# Reading side-chain changes in an antibody against an Albimonas DUF2849 protein

The starting design was an antibody Fv modelled against a largely helical patch of a DUF2849 domain-containing protein from Albimonas.

Target sequence: MAKTFKPVVLTANALEGGEAVWWTGAGWSPRFAEACPARSDDEARMFETLGMAPLFERMVVGPYLAEVEMTEQGLVPGSRREAIRADAAPTFDYLVGAGAREKAA

Starting design: VH: QVQLVQSGAEVKKPGSSVKVSCKASGYTSKFRILEWVRQAPGQGLEWMGIILSNGEPLDYNQRFKGRVTITADESTSTAYMELSSLRSEDTAVYYCARHNPEFFLYIDLWGQGTLVTVSS VL: DIVMTQTPLSLSVTPGQPASISCRSSQSLLRRSGKTMLHWYLQKPGQSPQLLIYELSNRASGVPDRFSGSGSGTDFTLKISRVEAEDVGVYYCMQLIELPLTFGQGTKLEIK

Modelled complex:
């Protein structure tokens, strides 16, 4: 079967709160819409390796790649399980990390 | 050979800003975790912040209270560190360093360092 | 923040004799995978730091086997079985498990 690359996002659960979080390119967010998609096999391999980086071990648990669809309305989860996880996200920005980004703020 | 080449030494007045560059040469991968570390004369190493070379900074050392801005230009494989509101105690050698690009487990390469001298 | 404490801060050694440098962390550096994220760097006079030992005990490429690292939990040791003149410089331990990344104060090694 010829493989068509399907975009993926890097996702995990917050260590302290247990909520689903997604990698934004600069940190972890509980808002699925802020996820940074990998759009090639090379980027997906980078995300997979990044999820295992020691830097994040005390911020998140269980990092993995989840398939998504890119639409005109934004990212859409690629499975029902992931749609349920995304639907539980809070409505405001939330950064997971040991220290706030500069003012995080 | 892979190298991190930093911009040259600078002499600055208190209250001004400095921007140090760090260019990666010999790299084939677009993705790097880079960090900045400084060393005051006769002192140890002090971590300043960390960035993915194709994104925004991951974190900063809170001791700098927003005086540090780290950026990257993926198209030129160059990272930058800007330190504002300079004080005499900011006199130091500033290093960029990369994490091993295969697994991000340890720092395996350092730039040559950039001396920044802050004096009136 | 994880505090890294080195002892001694200065060490003067006769060539050919062993040397030992201690590093203690305020928290465990053990990953869930079982790896220990403790690294050692050597900064020779006038040079940038260079990797010596990674993940507790693995020598970096080109590092002589007279260098070894060991430890557990929060207590780590770098040993040089037979000090040579080229080993002079400042040795730093560093943790890479939690932001902010932190270094020990450094141990200056000199030849008597």
């Amino acid at each position: 079967m010829a493989k068509t690359f399907k975009p993926v996002v890097l996702t995990a659960n917050a260590l302290e709160g247990g909520e689903a979080v997604w990698w934004t390119g600069a940190g972890w967010s509980p808002r699925f819409a802020e996820a940074c998609p990998a759009r090639s096999d090379d980027e997906a391999r980078m995300f997979e390796t990044l999820g295992m980086a020691p830097l994040f071990e005390r911020m998140v648990v269980g990092p993995y790649l989840a398939e998504v669809e890119m639409t005109e309305q934004g990212l859409v989860p690629g499975s029902r399980r992931e749609a349920i996880r995304a639907d539980a996200a809070p409505t405001f920005d939330y950064l997971v990390g040991a220290g706030a980004r500069e003012k995080a703020a | 050979q892979v190298q991190l080449v930093q911009s040259g030494a600078e002499v600055k007045k208190p209250g001004s800003s400095v921007k140090v560059s760090c260019k990666a040469s010999g790299y084939t991968s677009k993705f790097r975790i880079l960090e900045w570390v400084r060393q005051a004369p006769g002192q140890g190493l002090e971590w300043m912040g960390i960035i993915l070379s194709n994104g925004e900074p991951l974190d900063y050392n809170q001791r700098f209270k927003g005086r540090v801005t780290i950026t990257a230009d993926e198209s030129t494989s160059t990272a930058y560190m800007e330190l504002s509101s300079l004080r005499s105690e900011d006199t130091a050698v500033y290093y960029c360093a990369r994490h091993n690009p295969e697994f991000f487990l340890y720092i395996d390469l350092w730039g040559q360092g950039t001396l920044v001298t802050v004096s009136s | 923040d994880i505090v890294m404490t080195q002892t001694p801060l200065s060490l003067s050694v006769t060539p050919g004799q062993p040397a030992s440098i201690s590093c203690r962390s305020s928290q465990s550096l053990l990953r869930r995978s079982g790896k220990t994220m403790l690294h050692w760097y050597l900064q020779k006079p006038g040079q940038s730091p260079q990797l010596l030992i990674y993940e507790l005990s693995n020598r970096a490429s080109g590092v002589p086997d007279r260098f070894s690292g060991s430890g557990s939990g929060t207590d780590f040791t770098l040993k040089i079985s037979r000090v040579e003149a080229e080993d002079v410089g400042v040795y730093y331990c560093m943790q890479l498990i939690e932001l902010p990344l932190t270094f020990g104060q450094g141990t200056k090694l000199e030849i008597k």

VH laid mostly hydrophobic side chains against the target's Trp23, Ala26 and the stretch from Thr49 to Leu55. VL added hydrogen bonds and salt bridges around the target's Glu57 and Arg58. All structures were predicted, and every binding outcome was inferred from them without measurement.

Numbering runs sequentially along each chain. Antibody residues carry VH or VL, and unprefixed residues belong to the target. Each design was made from the best one so far, called the parent.

## VH Ile31 and VH Met58

The first design had isoleucine in place of VH Phe31, which made no steady target contact, and methionine in place of VH Leu58, which rested against Trp23 and Ala26. The predicted effect was strongly negative, and no reliable binding pose emerged. Altered loop shape or poorer packing could have been responsible.

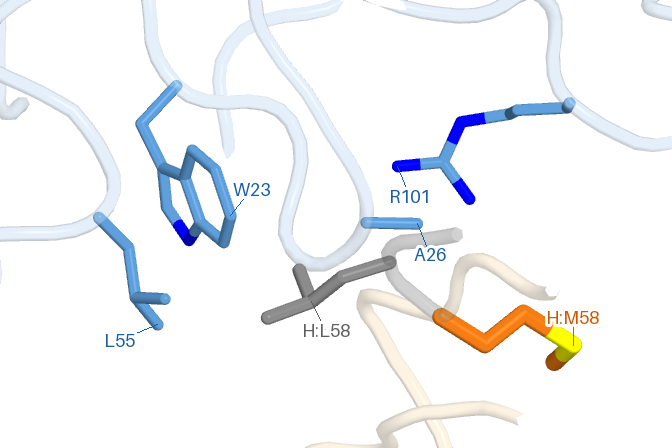
Methionine in place of VH Leu58, overlaid on the parent's pose, with the old side chain gray, the new one orange, and target Trp23, Ala26, Leu55 and Arg101 blue. These views use one predicted model apiece and draw its polar contacts as dashes; the description keeps to bonds found in a majority of the models.

## VH Thr105

Threonine in place of VH Leu105 changed a CDR-H3 residue lying against Pro54. This mutation was predicted to strengthen binding, and the design became the parent. Threonine kept the proline contact, suggesting that a smaller, more polar side chain suited the site.

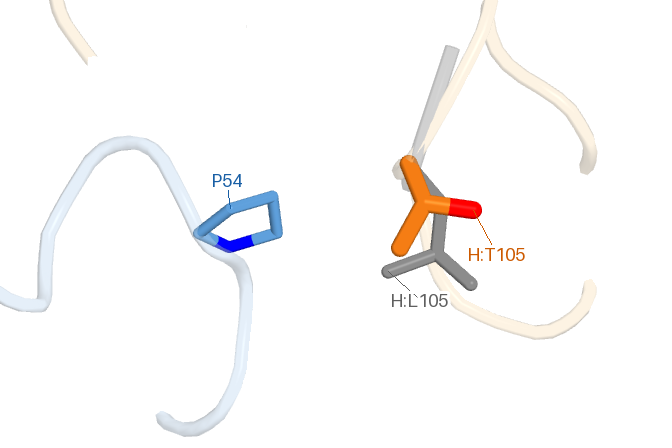
Threonine in place of VH Leu105, beside target Pro54.

## VH Val33 and VH Tyr104

Valine in place of VH Ile33 accompanied tyrosine in place of VH Phe104. The isoleucine had grazed Leu50 and Leu55, while the phenylalanine sat against Thr49, Leu50 and Ala53. Together they were predicted to weaken binding greatly, leaving the pose uncertain. Burying a hydroxyl may have been costly, though the shorter valine could also have mattered.

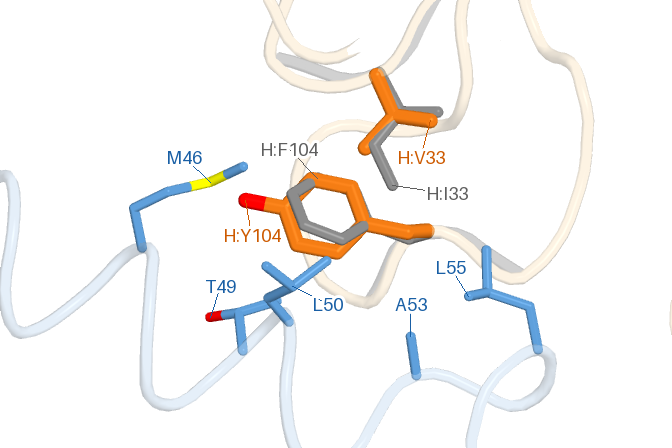
Tyrosine in place of VH Phe104 and valine in place of VH Ile33, overlaid on the parent's pose near target Met46, Thr49, Leu50, Ala53 and Leu55.

## VH Trp32 and VL Val97

This design carried tryptophan in place of VH Arg32, which brushed Met46, and valine in place of VL Ile97, which leaned on Arg58. Its predicted effect was sharply negative. With no dependable pose, added bulk, lost charge and reduced packing all remained possible causes.

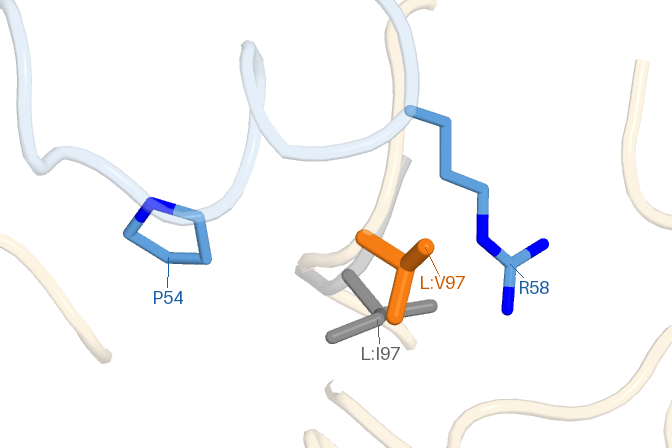
Valine in place of VL Ile97, near target Pro54 and Arg58.

## VH Tyr56 and VH Met105

Tyrosine went in place of VH Glu56, which lay against Gly25 and Ala26, and methionine in place of VH Thr105, the neighbor of Pro54. Binding was predicted to weaken substantially. Tyrosine met Gly25 and Cys36, methionine retained Pro54, and VL Gln27 gained a hydrogen bond to Arg58. These contacts did not explain the decline.

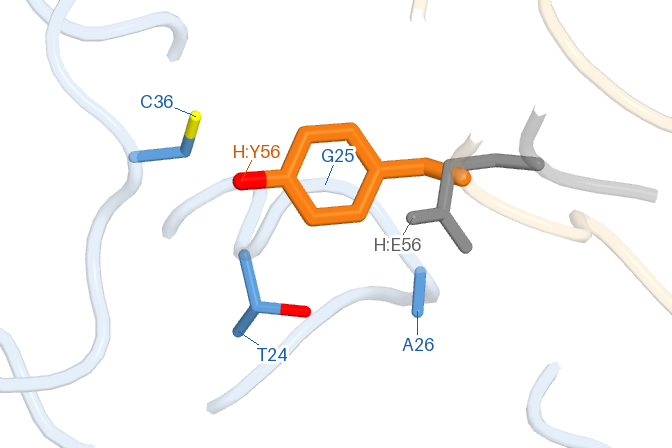
Tyrosine in place of VH Glu56, near target Thr24, Gly25, Ala26 and Cys36.

## VH Tyr105

Tyrosine in place of VH Thr105 altered the Pro54 contact alone. The predicted effect was negative. The ring still reached the proline, but like leucine it fared worse than threonine, so bulk seemed unhelpful here.

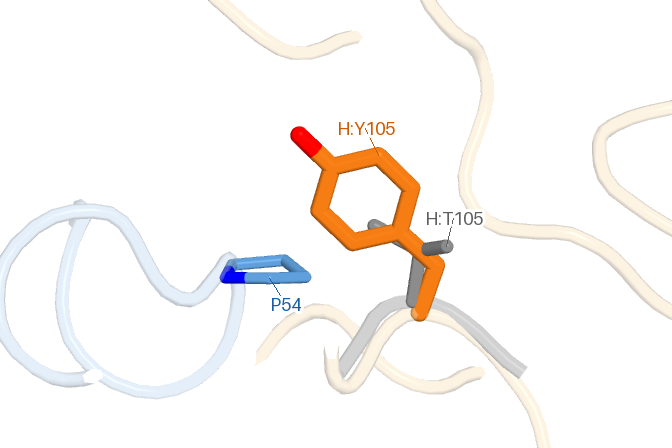
Tyrosine in place of VH Thr105, beside target Pro54.

## VH Met50 and VL Phe31

Methionine in place of VH Ile50, which only skimmed Leu55, came with phenylalanine in place of VL Arg31. That arginine had hydrogen-bonded to the Met52 backbone, lain along Pro54 and Glu57, and formed a salt bridge with Glu57. The pair was predicted to weaken binding severely, and the antibody could not be placed confidently. Losing arginine's polar bonds was a plausible cause, though neither mutation was tested alone.

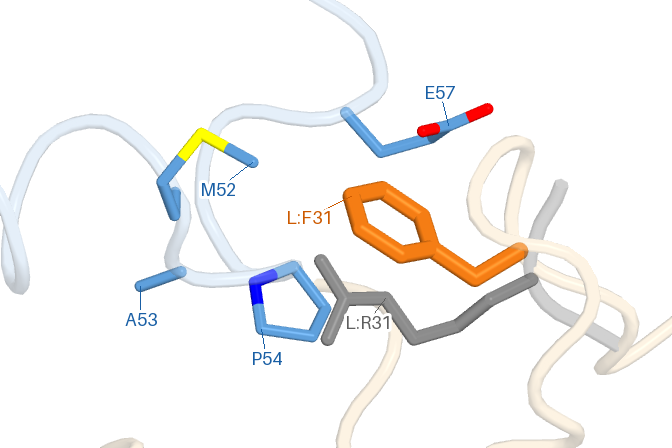
Phenylalanine in place of VL Arg31, near target Met52, Ala53, Pro54 and Glu57.

## VH Asn56 and VL Gln37

Here asparagine stood in place of VH Glu56, which touched Gly25 and Ala26, and glutamine in place of VL Met37, which touched Pro54. The predicted effect was positive, and both mutations were carried forward.

Both residues kept their contacts, and asparagine added a hydrogen bond to the Gly25 backbone. Elsewhere, VL Arg32 regained a bond to the Val60 backbone and VL Ile97 reached Glu57. An amide can donate a hydrogen bond where a carboxylate cannot, which may have helped, but the credit could not be divided.

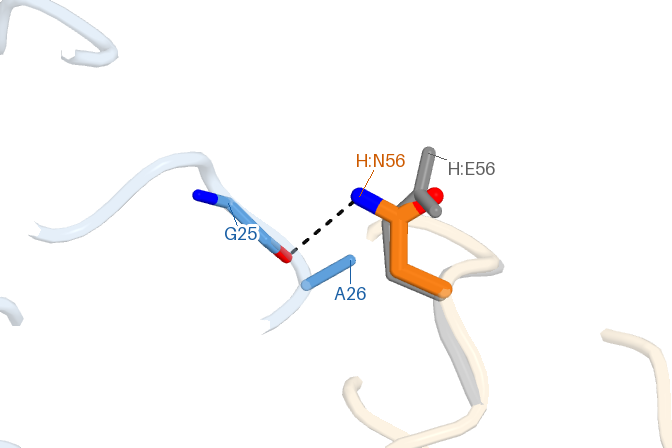
Asparagine in place of VH Glu56, with the earlier binder overlaid on the new pose near target Gly25 and Ala26.

## VH Lys102 and VL Met97

Lysine in place of VH Glu102 reversed a charge in slight contact with Thr49, while methionine in place of VL Ile97 changed the packing partner of Glu57 and Arg58. Predicted binding was far weaker, with no trustworthy pose. Either the charge reversal or the loss of a compact, branched side chain might have unsettled the interface.

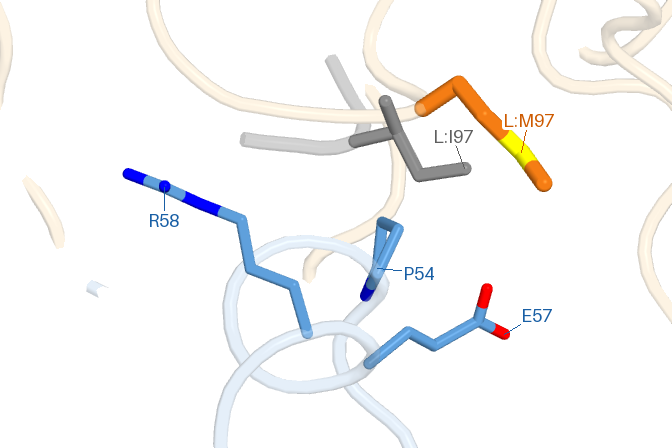
Methionine in place of VL Ile97, near target Pro54, Glu57 and Arg58.

## VL Ser31

Serine in place of VL Arg31 changed only the residue spanning Met52, Pro54 and Glu57. The predicted effect was strongly negative. Serine scarcely reached Glu57, and the changes spread: VH Arg32 lost a salt bridge with Asp42, VH Leu52 left Leu50, and VH Asn56 lost its Gly25 bond. New packing elsewhere did not compensate, suggesting that the arginine helped seat the whole Fv.

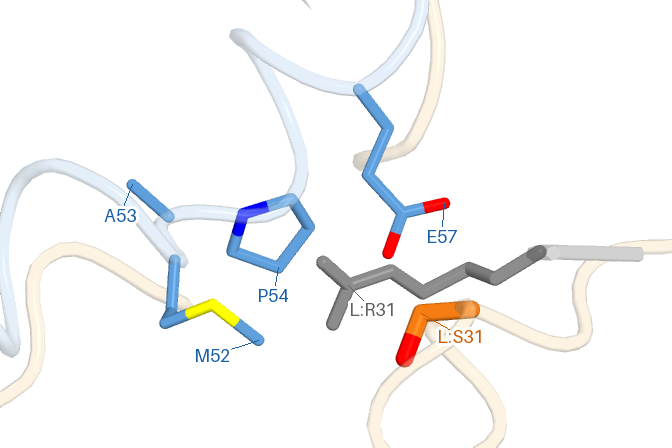
Serine in place of VL Arg31, near target Met52, Ala53, Pro54 and Glu57.

## VH Asp105 and VL Gln100

Aspartate in place of VH Thr105, at Pro54, was paired with glutamine in place of VL Pro100, which had no steady target contact. This design was predicted to strengthen binding and became the parent.

Aspartate stayed against Pro54, and glutamine made no lasting contact. Nearby, VL Leu99 gained packing against Leu55 and Met59, while VL Glu98 lost its salt bridge with Arg58. Removing proline's backbone constraint may have let CDR-L3 settle differently.

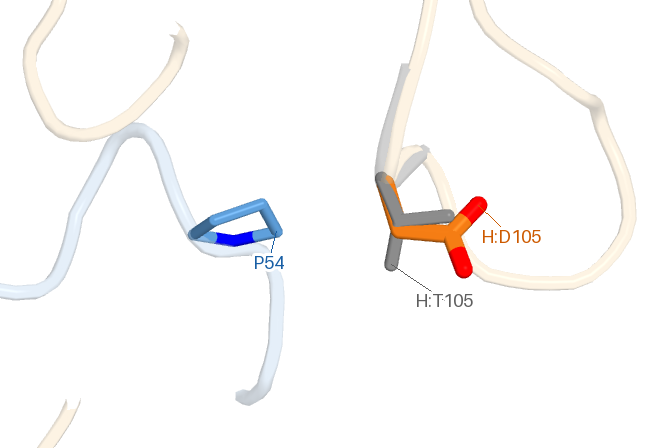
Aspartate in place of VH Thr105, beside target Pro54.

## VH Tyr52

Tyrosine in place of VH Leu52 enlarged a residue nestled against Trp23 and Leu50. It was predicted to weaken binding drastically. No convincing pose remained, probably because the rigid ring did not fit the space that leucine had filled.

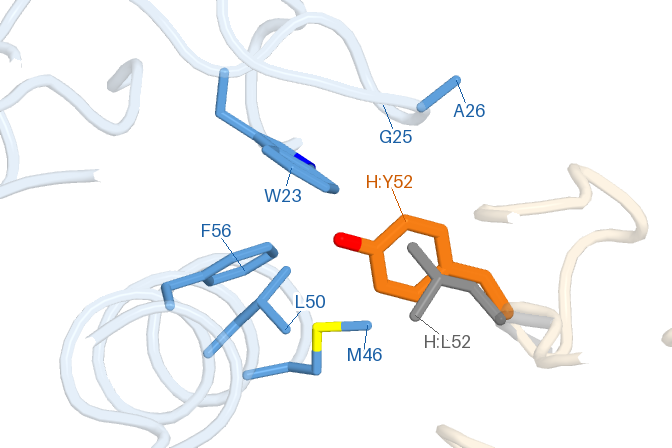
Tyrosine in place of VH Leu52, overlaid on the parent's pose near target Trp23, Gly25, Ala26, Met46, Leu50 and Phe56.

## VH Val57 and VL Leu31

Valine in place of VH Pro57, which grazed Ala26, joined leucine in place of VL Arg31, the partner of Met52, Pro54 and Glu57. Their predicted effect was negative. Valine remained marginal, and leucine preserved packing against Pro54 and Glu57 without arginine's polar bonds, a likely source of the decline. VL Ser28 also lost its backbone hydrogen bond to Arg58, and VL Ile97 drew away from Glu57.

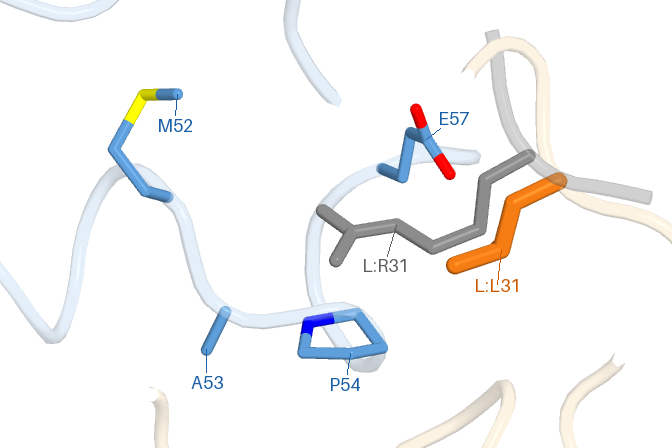
Leucine in place of VL Arg31, near target Met52, Ala53, Pro54 and Glu57.

## VH Thr105 with VL Gln100 retained

Threonine in place of VH Asp105 restored the earlier residue beside Pro54. Predicted binding was essentially unchanged, and the parent kept aspartate. Threonine made the same contact, so the earlier paired gain probably owed more to VL Gln100.

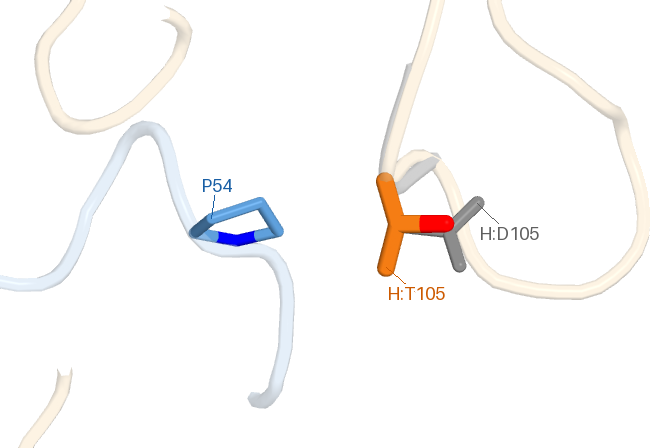
Threonine in place of VH Asp105, beside target Pro54.

## VH Val57

Valine in place of VH Pro57, at the fringe of Ala26, now appeared alone. The predicted effect was about neutral, and the parent stayed. Valine touched Ala26 just as lightly, which pointed to VL Leu31 as the costly member of the earlier pair.

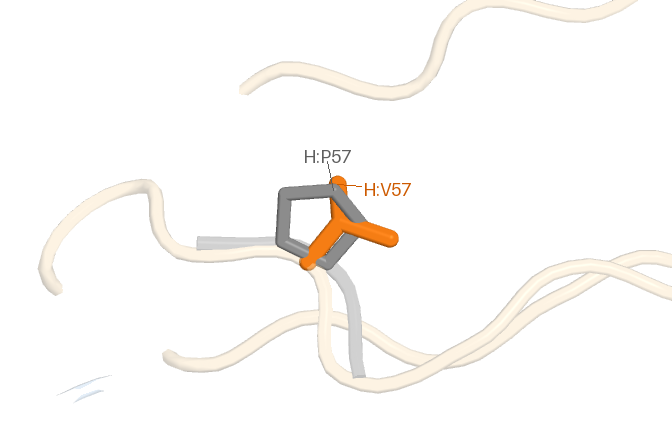
Valine in place of VH Pro57, with no target residue close enough to draw.

## VH Leu56 and VH Thr104

Leucine in place of VH Asn56 changed the residue bonded to Gly25, and threonine in place of VH Phe104 changed the one covering Met46, Thr49, Leu50 and Ala53. The design was predicted to weaken binding greatly and had no reliable pose. Leucine's side chain cannot hydrogen-bond and threonine covers little hydrophobic surface, so either could have contributed.

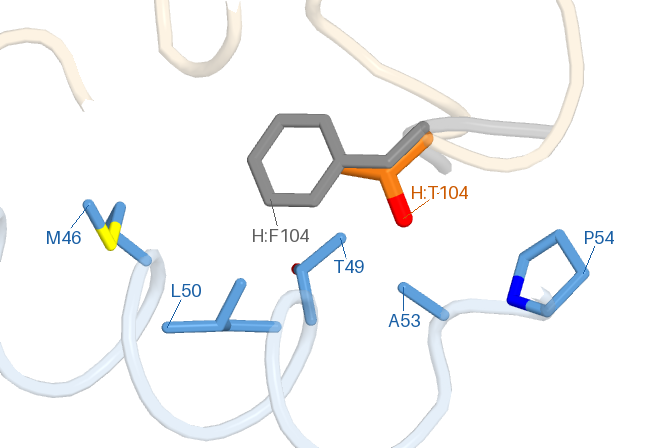
Threonine in place of VH Phe104, overlaid on the parent's pose near target Met46, Thr49, Leu50, Ala53 and Pro54.

## VH Ile58 and VL Tyr32

Isoleucine in place of VH Leu58, which lay on Trp23 and Ala26, accompanied tyrosine in place of VL Arg32. That arginine had formed a salt bridge with Glu57 and hydrogen bonds to the Glu57 and Val60 backbones. The predicted effect was heavily negative, with the pose unresolved. Tyrosine probably could not reproduce that network, and isoleucine's different branching may also have fitted poorly.

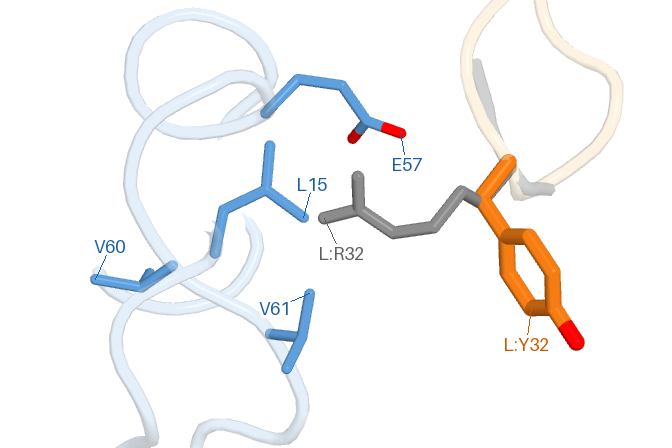
Tyrosine in place of VL Arg32, overlaid on the parent's pose near target Leu15, Glu57, Val60 and Val61.

## The highest-ranked design

The best design differed from the start by VH Asn56, VH Asp105, VL Gln37 and VL Gln100. It was predicted to bind far better, with a confidently modelled interface.

Final design: VH: QVQLVQSGAEVKKPGSSVKVSCKASGYTSKFRILEWVRQAPGQGLEWMGIILSNGNPLDYNQRFKGRVTITADESTSTAYMELSSLRSEDTAVYYCARHNPEFFDYIDLWGQGTLVTVSS VL: DIVMTQTPLSLSVTPGQPASISCRSSQSLLRRSGKTQLHWYLQKPGQSPQLLIYELSNRASGVPDRFSGSGSGTDFTLKISRVEAEDVGVYYCMQLIELQLTFGQGTKLEIK

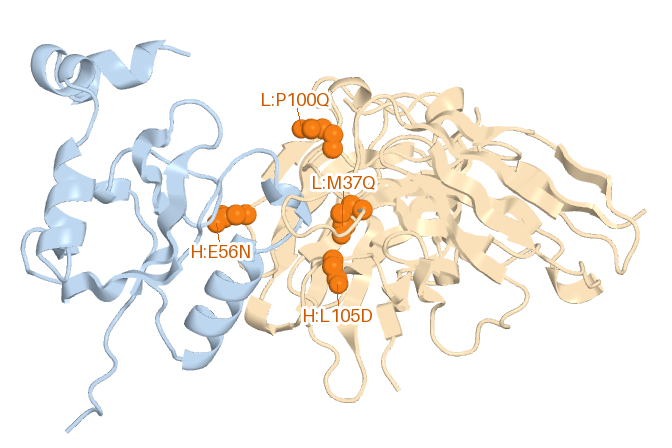
The whole final complex, with the target pale blue, the binder pale orange and side chains that differ from the start as orange spheres.

## What this target wants from a binder

The predictions favored arginines at VL 31 and VL 32, pairing with Glu57 and bonding to the nearby target backbone. The evidence was most direct at VL 31. They also favored closely fitted hydrophobic residues: VH Leu52 and VH Leu58 against Trp23, VH Phe104 over Met46, Thr49, Leu50 and Ala53, and VL Ile97 along Glu57 and Arg58. Of these four, only VH Leu52 was changed alone. VL Leu99 added packing against Leu55 and Met59, perhaps aided by glutamine at VL 100, and VH Arg32 paired with Asp42.

Modest polar side chains were preferred elsewhere: threonine or aspartate at VH 105 beside Pro54 and, as a pair, asparagine at VH 56 facing Gly25 with glutamine at VL 37. The predictions argued against bulky residues at VH 105, tyrosine at VH 52 and removing either of those VL arginines.